Tuning a minibinder against a Paenibacillus wynnii Fur family regulator

A tyrosine on one of the target's helices is the landmark of this site, with a leucine and an arginine close by and a second tyrosine on a neighbouring helix. The target is a Fur family transcriptional regulator from Paenibacillus wynnii, and the binder is a 70-residue helical miniprotein.

Target sequence: MNPIEHIAQQFAAQNYKLTSQREAIVQVLLDNEKDHLSVEEVYMIVKLSYPHLGLATVYRTLELLTELHIVEKMNFGDGVARYDLRGDEQAHMHHHLICNVCGKLEEIKDDWLVDLESRLEREYGFTVTDHRLDFKGSYNTCKSTGCKKEKDCKAVS

Starting binder: SSAIREMFEEILKQPLSPREMLAALERLFEQFGPRMDPHLRFLIPIALQEAAREAEEEEEEEEERRRRRQ

Backbone model:
């Protein structure tokens, strides 16, 4: 089942309709899944295809998606909320690096806690269904230069 | 400026008419405009313009209804 059809079913289950405007906003999130978009960024992208779509509609749609547990609202250190689609994968863990200098959010692809979760299941009889582990700090390039340009805020590799 | 952002978000969440939304946003911007962070300074003028347009559309629809009753 494609992601839009799945989300439409989630809306219908709670007596909402995935209108064309709501679908457009969801599609922006699907097309930019790795970017962790803010309201401002979603608005600017969706306006390219839907010039009459209002900011209030974008905000209300993102809040509805959060209430329906279709997206996750994440807080940055700078107070700018960002939105990610939930459940595109069977992810038990979400790990992020959050740069205190530039605010960049980077997802770590590895699940570093798989052994810990196995131990919790064996030793405490506790099944882990979800967790979150974020690290706040700065990239070494940000510490060196003050991170005046986004390309200077890359992870050390 | 976290409190100002929360006030902005609360205005957008409320089931306000376009005219009520416009009035609330205008008050927020007049009261806190210089102290808003760059993201709010970008977003609030957009929200103001959109609320004003919707209020004008609502007035036009009401006027059209009055004409049709005659």
């Amino acid at each position: 089942m494609n992601p839009i059809e799945h989300i439409a079913q989630q809306f219908a289950a709670q007596n909402y309709k995935l209108t064309s405007q709501r679908e457009a906003i969801v599609q922006v999130l699907l097309d930019n899944e790795k970017d962790h978009l803010s309201v401002e960024e979603v608005y600017m992208i969706v306006k390219l295809s839907y010039p009459h779509l209002g900011l209030a509609t974008v905000y209300r749609t993102l809040e509805l998606l959060t209430e329906l547990h279709i997206v996750e609202k994440m807080n940055f250190g700078d107070g700018v909320a960002r939105y990610d689609l939930r459940g595109d994968e069977q992810a038990h863990m979400h790990h992020h690096l959050i740069c205190n200098v530039c605010g960049k959010l980077e997802e770590i692809k590895d699940d570093w806690l798989v052994d810990l979760e196995s131990r919790l299941e064996r030793e405490y009889g506790f099944t882990v269904t979800d967790h979150r582990l974020d690290f706040k700090g700065s990239y070494n390039t940000c510490k060196s230069t003050g991170c005046k340009k986004e390309k200077d805020c890359k992870a050390v590799s | 400026s976290s409190a100002i952002r929360e006030m902005f978000e609360e205005i957008l969440k409320q089931p306000l008419s376009p005219r009520e939304m416009l009035a609330a946003l205008e008050r927020l911007f007049e009261q806190f405009g210089p102290r808003m962070d760059p993201h709010l300074r970008f977003l609030i003028p957009i929200a103001l313009q959109e609320a004003a347009r919707e209020a004008e559309e609502e007035e036009e629809e009401e006027e059209e209804r009055r004409r049709r009753r005659q």

All structures and binding changes here are computed predictions, and none is measured.

At the start, E9 and L12 on the binder's first helix rest against that landmark, target Y59. On the third helix, binder F42 meets target M44, binder L43 meets target E40 and L55, and binder I46 and E50 meet target Y43. Every swap is in the binder, and each round is compared with the baseline, the best design so far.

Following E9Y+L43N+E50K in round 1, the complex shows impaired predicted binding. No reliable pose emerges. The swaps disturb packing on target Y59 and L55 and reverse the charge of E50, which hydrogen bonds to target Y43 and the L55 backbone. Any of them could be responsible.

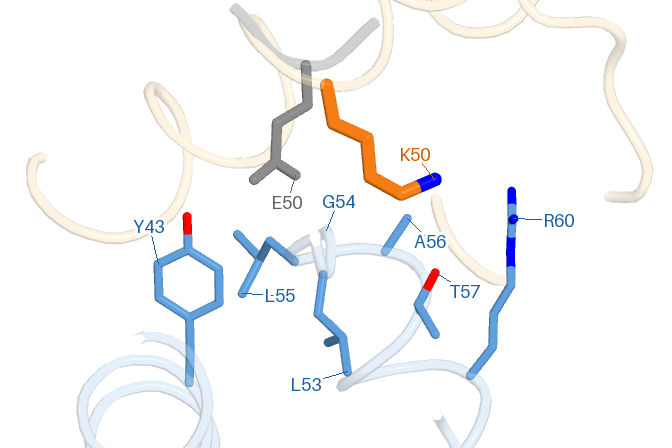
E50K overlaid on the earlier pose near target Y43, G54 and L55, with the old side chain gray, the new one orange and target residues blue. In every panel, a dashed line is a polar contact in that particular model; some don't hold up in repeat predictions, and the text doesn't count them.

In round 2, the L12M variant is predicted to bind more favorably than the baseline. Leucine touches target Y59 and makes a backbone hydrogen bond to R60. Methionine loses that bond here but spreads across target L55, A56 and Y59, probably because its longer, unbranched chain can follow this nonpolar surface. M12 is carried forward.

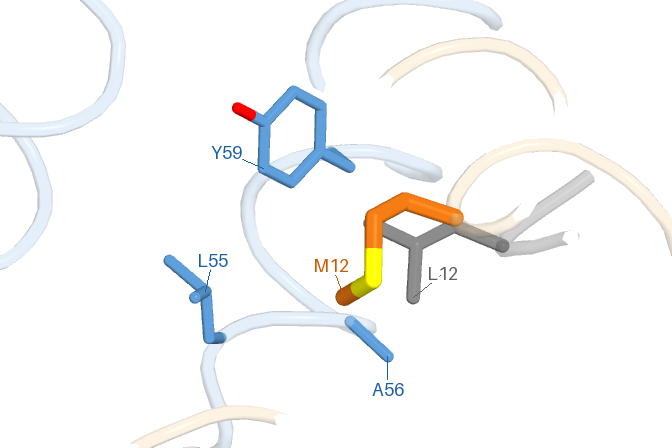
L12M with target L55, A56 and Y59.

Predicted binding with E50D worsens in round 3. Aspartate keeps the contact with target G54 and the bond to the L55 backbone, but loses the Y43 hydrogen bond and the packing on L55. One methylene shorter, it seems unable to reach both bonding partners in this design.

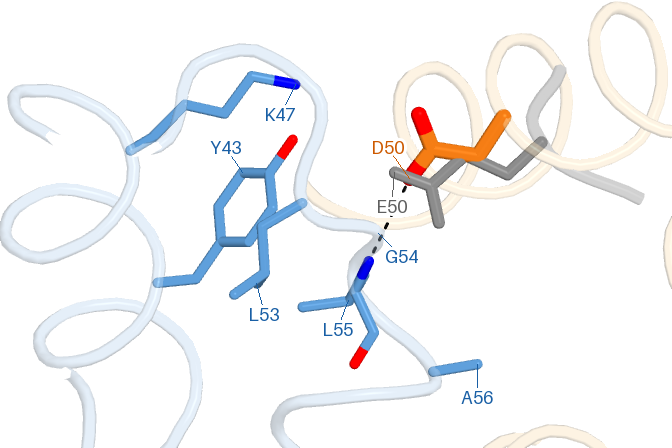
E50D with target Y43, G54 and L55.

Following F8V+E50V in round 4, modelled binding is severely impaired. The binder has no dependable placement. F8, on its first helix, gives up the ring that lies against target Y59, while valine at 50 cannot make glutamate's hydrogen bonds.

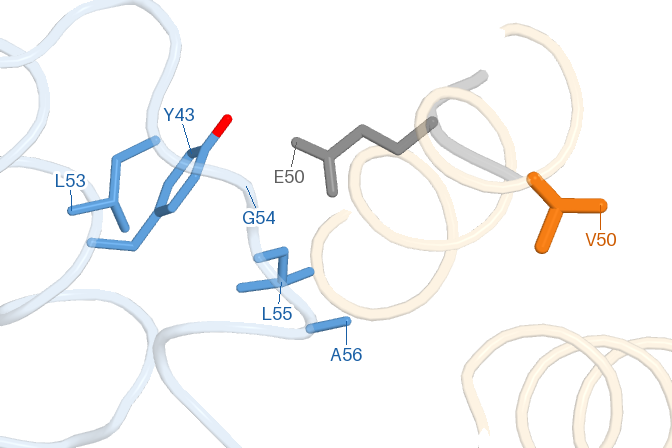
E50V overlaid on the earlier pose near target Y43, G54 and L55.

In round 5, the R5F+M12N variant is predicted to bind far less favorably than the baseline. Binder R5 lies along the target's G79 and V80 loop and bonds to the G79 backbone, which a phenylalanine side chain cannot do. Asparagine puts a short, polar group where M12 covers nonpolar surface. The pose becomes uncertain, and the two effects can't be separated.

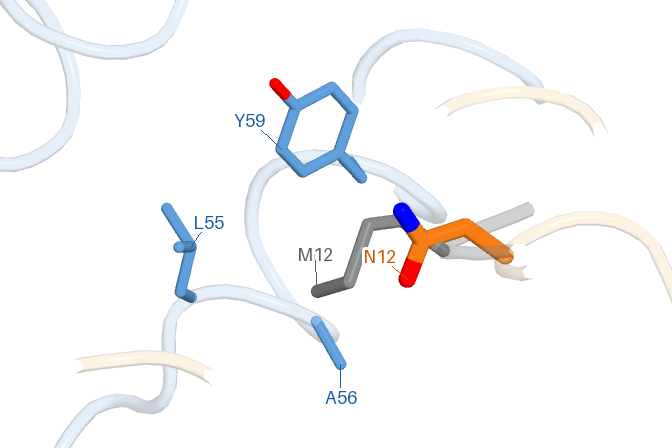
M12N overlaid on the earlier pose near target L55, A56 and Y59.

Computed binding with M12W+A47L worsens sharply in round 6. Both swaps add bulk near target L55, which binder M12 covers and binder A47, on the third helix, only grazes. Crowding is plausible, though there is no trustworthy pose to confirm it.

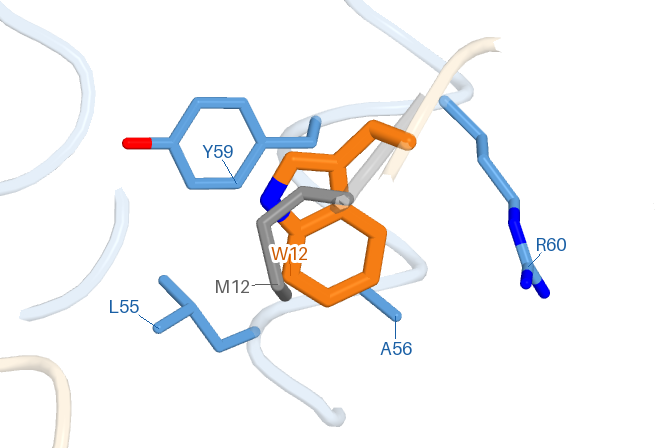
M12W overlaid on the earlier pose near target L55, A56 and Y59.

Following F8T in round 7, the complex shows badly impaired predicted binding. This swap alone is enough to leave the docking unresolved. Small, polar threonine presumably cannot replace the broad aromatic surface that F8 offers target Y59, and the ring may also support the binder's own fold.

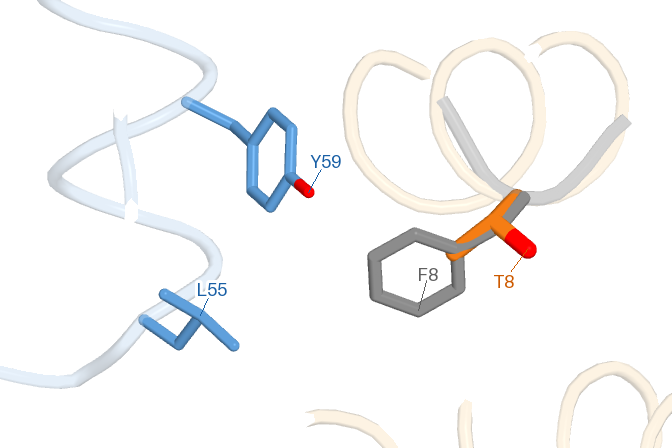
F8T with target L55 and Y59.

In round 8, the E50N variant is expected to bind less favorably than the baseline. Asparagine still bonds to the backbone of target L55, but the Y43 bond and the packing on G54 and L55 disappear. Binder M12 picks up a backbone bond to target R60, evidently too little to compensate. As in round 3, a shorter side chain lets go of the tyrosine.

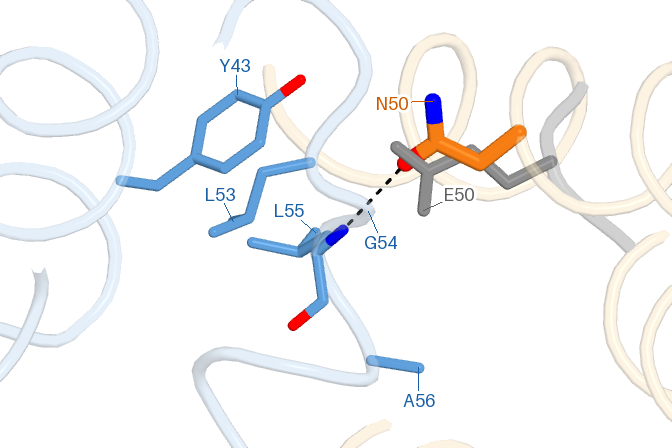
E50N with target Y43, G54 and L55.

Predicted binding with K13V+M21L improves in round 9. Binder K13, on the first helix, forms a salt bridge with target E63 but also sits near the positive K73. Valine trades both for packing on Y59 and E63. On the binder's second helix, position 21 goes from brushing target R60 to brushing A56, and M12 gains its backbone bond to R60. Valine offers the more obvious explanation, but neither swap is tested alone. Both join the baseline.

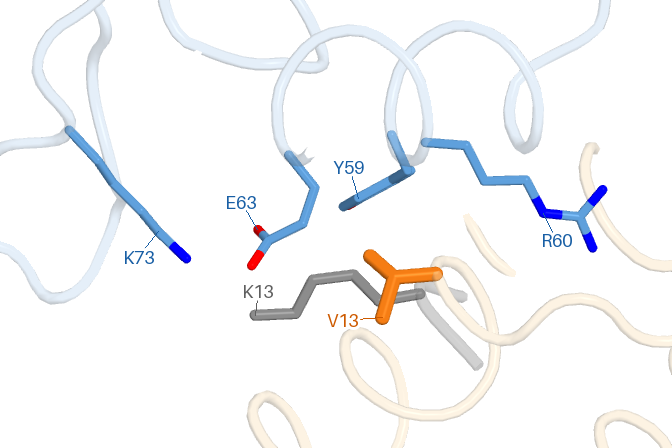
K13V with target Y59, R60, E63 and K73.

Following F8I+M12V in round 10, modelled binding is heavily impaired. No convincing complex forms. Both replacements are hydrophobic, but they are smaller, beta-branched and probably unable to cover target Y59, L55 and A56 as F8 and M12 do.

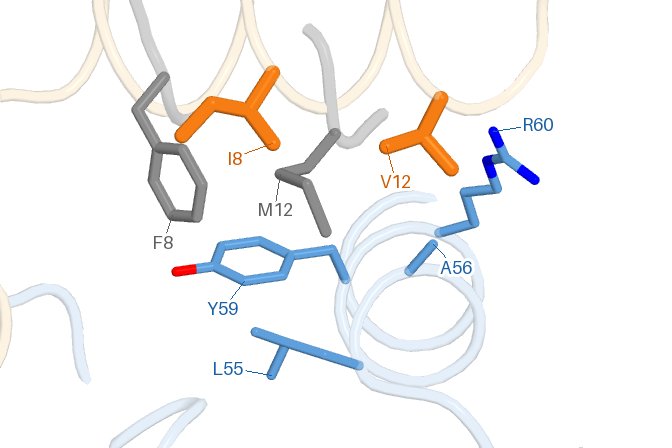
F8I and M12V overlaid on the earlier pose near target L55, A56 and Y59.

In round 11, the V13R variant is predicted to bind far less favorably than the baseline. Arginine touches target E63 without forming a salt bridge, abandons Y59 and brings positive charge back beside K73. Binder M12 also loses its bond to target R60, and binder H39 its packing on target E40. Together with round 9, this suggests that position 13 suits a compact nonpolar residue better than a long cation.

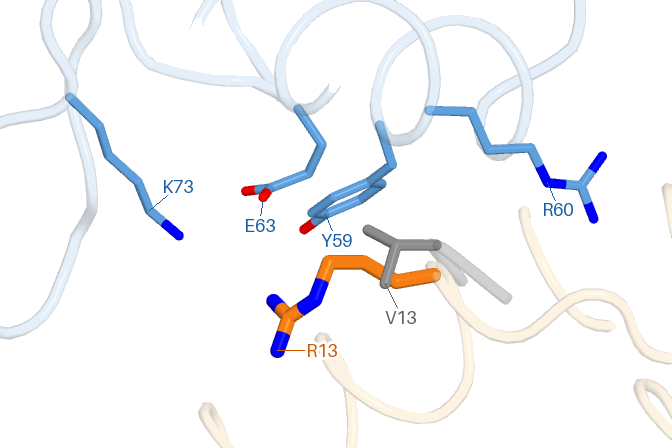
V13R with target Y59, E63 and K73.

Computed binding with M12L+L43E worsens greatly in round 12. The pose is unreliable. Leucine at 12 docks in the starting design, so suspicion falls more on binder position 43, where an acid replaces a leucine lying against target L55 and the already negative E40.

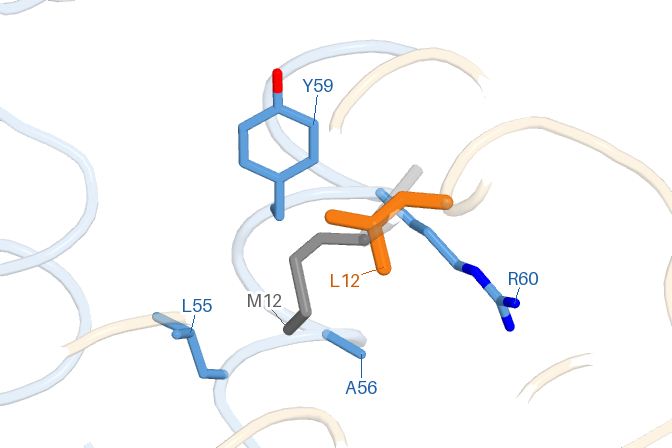
M12L with target L55, A56, Y59 and R60.

Following F8N+R53L in round 13, predicted binding is strongly impaired. The binder finds no settled position. Its R53, on the third helix, has no lasting target contact in the baseline, so the likelier cause is stripping the F8 ring from target Y59, as in round 7.

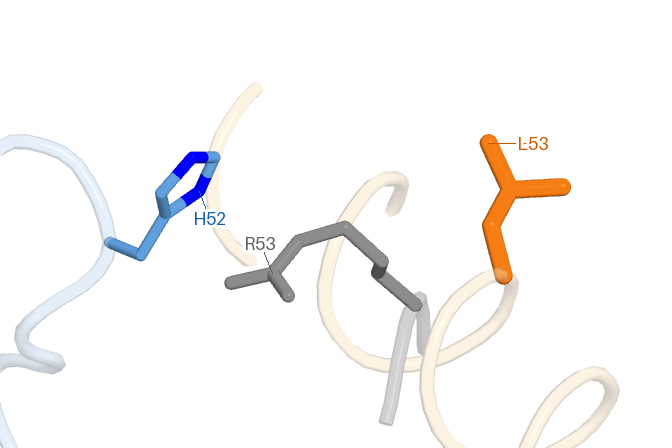
R53L overlaid on the earlier pose near target H52.

In round 14, the F8Y+Q14H+E50R variant is computed to bind much less favorably than the baseline. Tyrosine keeps a ring at 8, and histidine could in principle keep the backbone bond from binder loop residue Q14 to target R60. Arginine at 50 is the most drastic swap, replacing a hydrogen bond acceptor with a donor facing the target L55 backbone. Without a credible pose, though, none can be cleared.

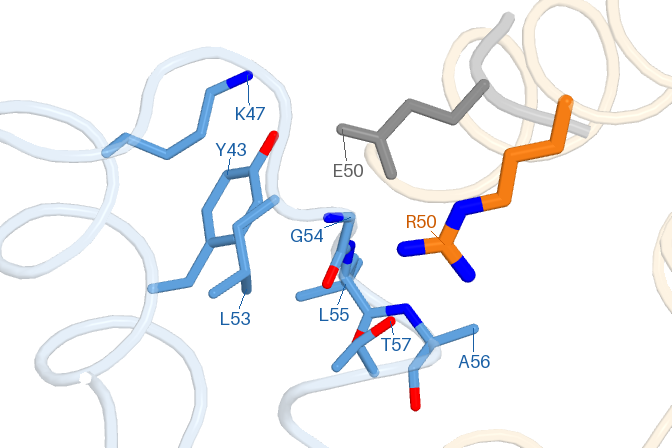
E50R overlaid on the earlier pose near target Y43, K47 and L55.

Predicted binding with L43D+R53K worsens steeply in round 15. Again the docking is uncertain. R53K conserves charge at a position with no stable contact, whereas L43D removes packing on target L55 and puts an acid beside target E40. The echo of round 12 suggests charge repulsion, lost packing or both.

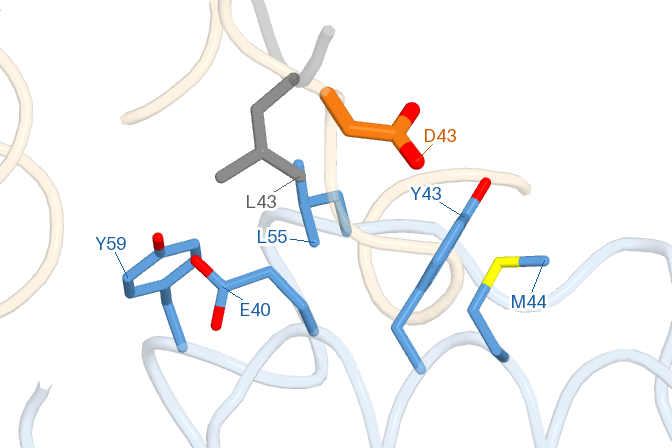
L43D overlaid on the earlier pose near target E40, Y43 and L55.

Following E50M+R53K in round 16, the complex shows greatly impaired computed binding. There is no firm pose. Methionine has roughly glutamate's reach but lacks the oxygens that bond to target Y43 and the L55 backbone. Length alone is probably not enough, although R53K may contribute.

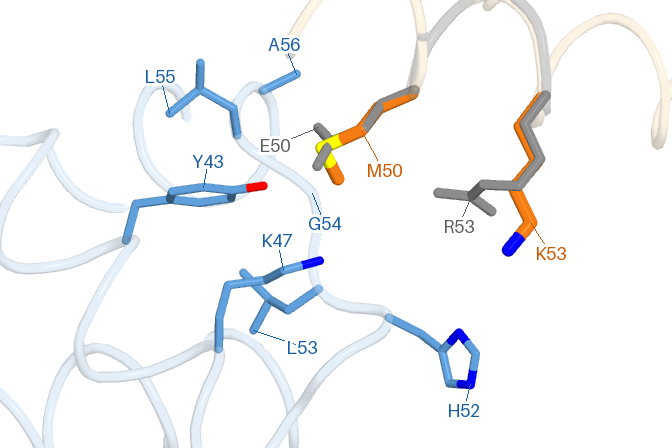
E50M and R53K overlaid on the earlier pose near target Y43, H52 and L55.

In round 17, the R5E+E50I variant is expected to bind far less favorably than the baseline. No clear binding mode survives. Binder R5 by now only skims target G79 and V80, so isoleucine's inability to hydrogen bond at 50 looks the stronger explanation, though the charge reversal at 5 could matter too.

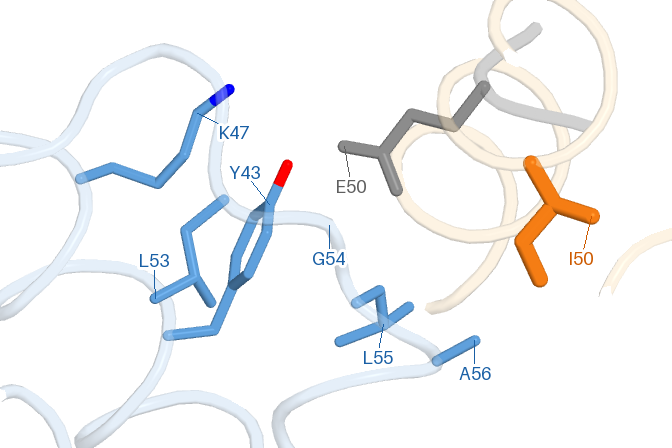
E50I overlaid on the earlier pose near target Y43, G54 and L55.

Predicted binding with R5G+Q14D holds about level in round 18. Glycine gives up the light touch on target G79 and V80, and binder H39 loses its hydrogen bond and packing with target E40. Aspartate at 14 keeps the bond to target R60, which makes sense for a bond made through the backbone. Neither swap is kept.

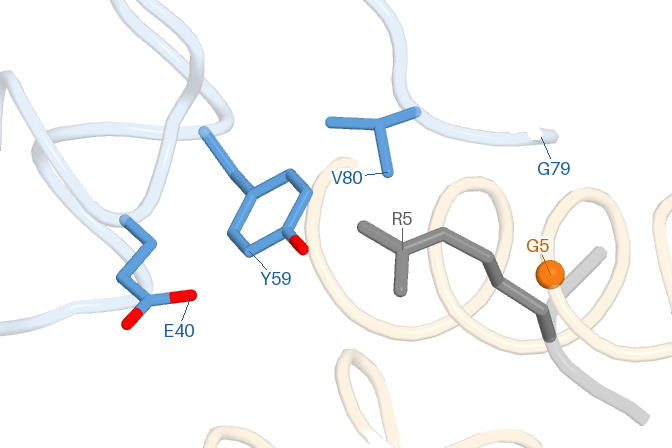
R5G with target E40, Y59, G79 and V80.

Following F42R+E50D+R68H in round 19, the complex shows improved predicted binding. Binder F42 no longer has a steady contact in the baseline, and arginine there forms a salt bridge with target E40. D50 keeps the G54 contact and the bonds to both target Y43 and the L55 backbone, while position 68 stays clear of the target before and after. Elsewhere, binder L16 gains a backbone bond to target R60, and binder R53 settles against target H52 and bonds to its backbone.

E50D alone misses the tyrosine in round 3, so its reach seems to depend on the surrounding design. The new salt bridge is an appealing explanation for the gain, but no swap can take sole credit. All three are kept.

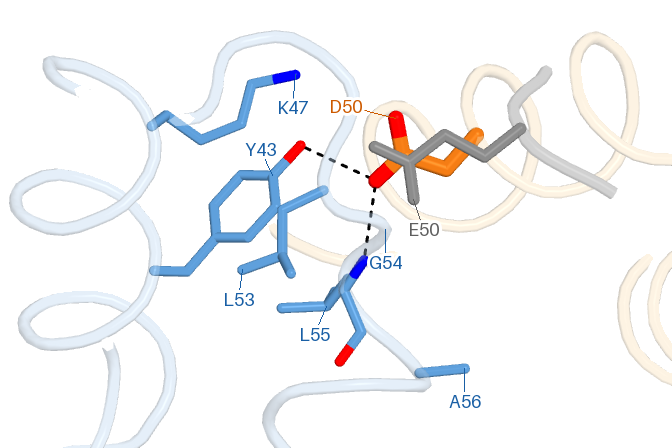
E50D with target Y43, K47, G54 and L55.

That makes the best design the starting sequence with L12M+K13V+M21L+F42R+E50D+R68H. It is predicted to bind far better than the start, with a confidently modelled interface.

Final binder: SSAIREMFEEIMVQPLSPRELLAALERLFEQFGPRMDPHLRRLIPIALQDAAREAEEEEEEEEERRRHRQ

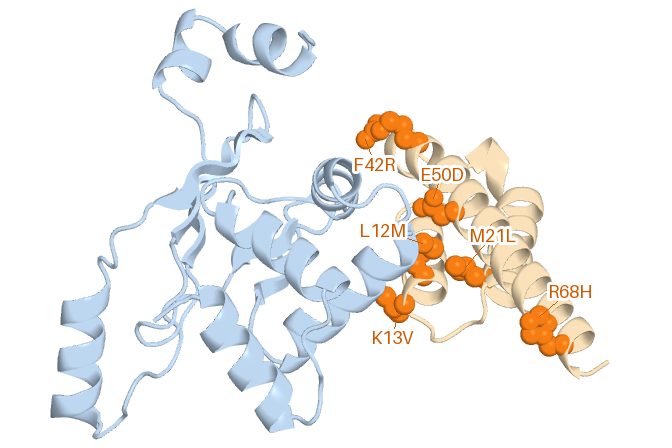
The final complex, with the target pale blue, the binder pale orange and side chains that differ from the start as orange spheres.

The predictions favor a binder that surrounds target Y59 with nonpolar side chains: phenylalanine at 8, flexible methionine at 12 reaching over to L55 and A56, and compact valine at 13. Target R60 is held by the binder's backbone at 12, 14 and 16. On the third helix, they favor hydrophobic L43 and I46 against the target's E40, Y43 and L55 surface, and an acid at 50 that can bond to both target Y43 and the L55 backbone. Arginine at 42, facing target E40, belongs to the best combination.

The clearest things to avoid are a small polar residue at 8, a long positive one at 13 near target K73, and a residue at 50 that loses the tyrosine. On weaker evidence from combined swaps, the predictions also disfavor acids at 43, nonpolar or positive residues at 50, and short or very bulky side chains at 12.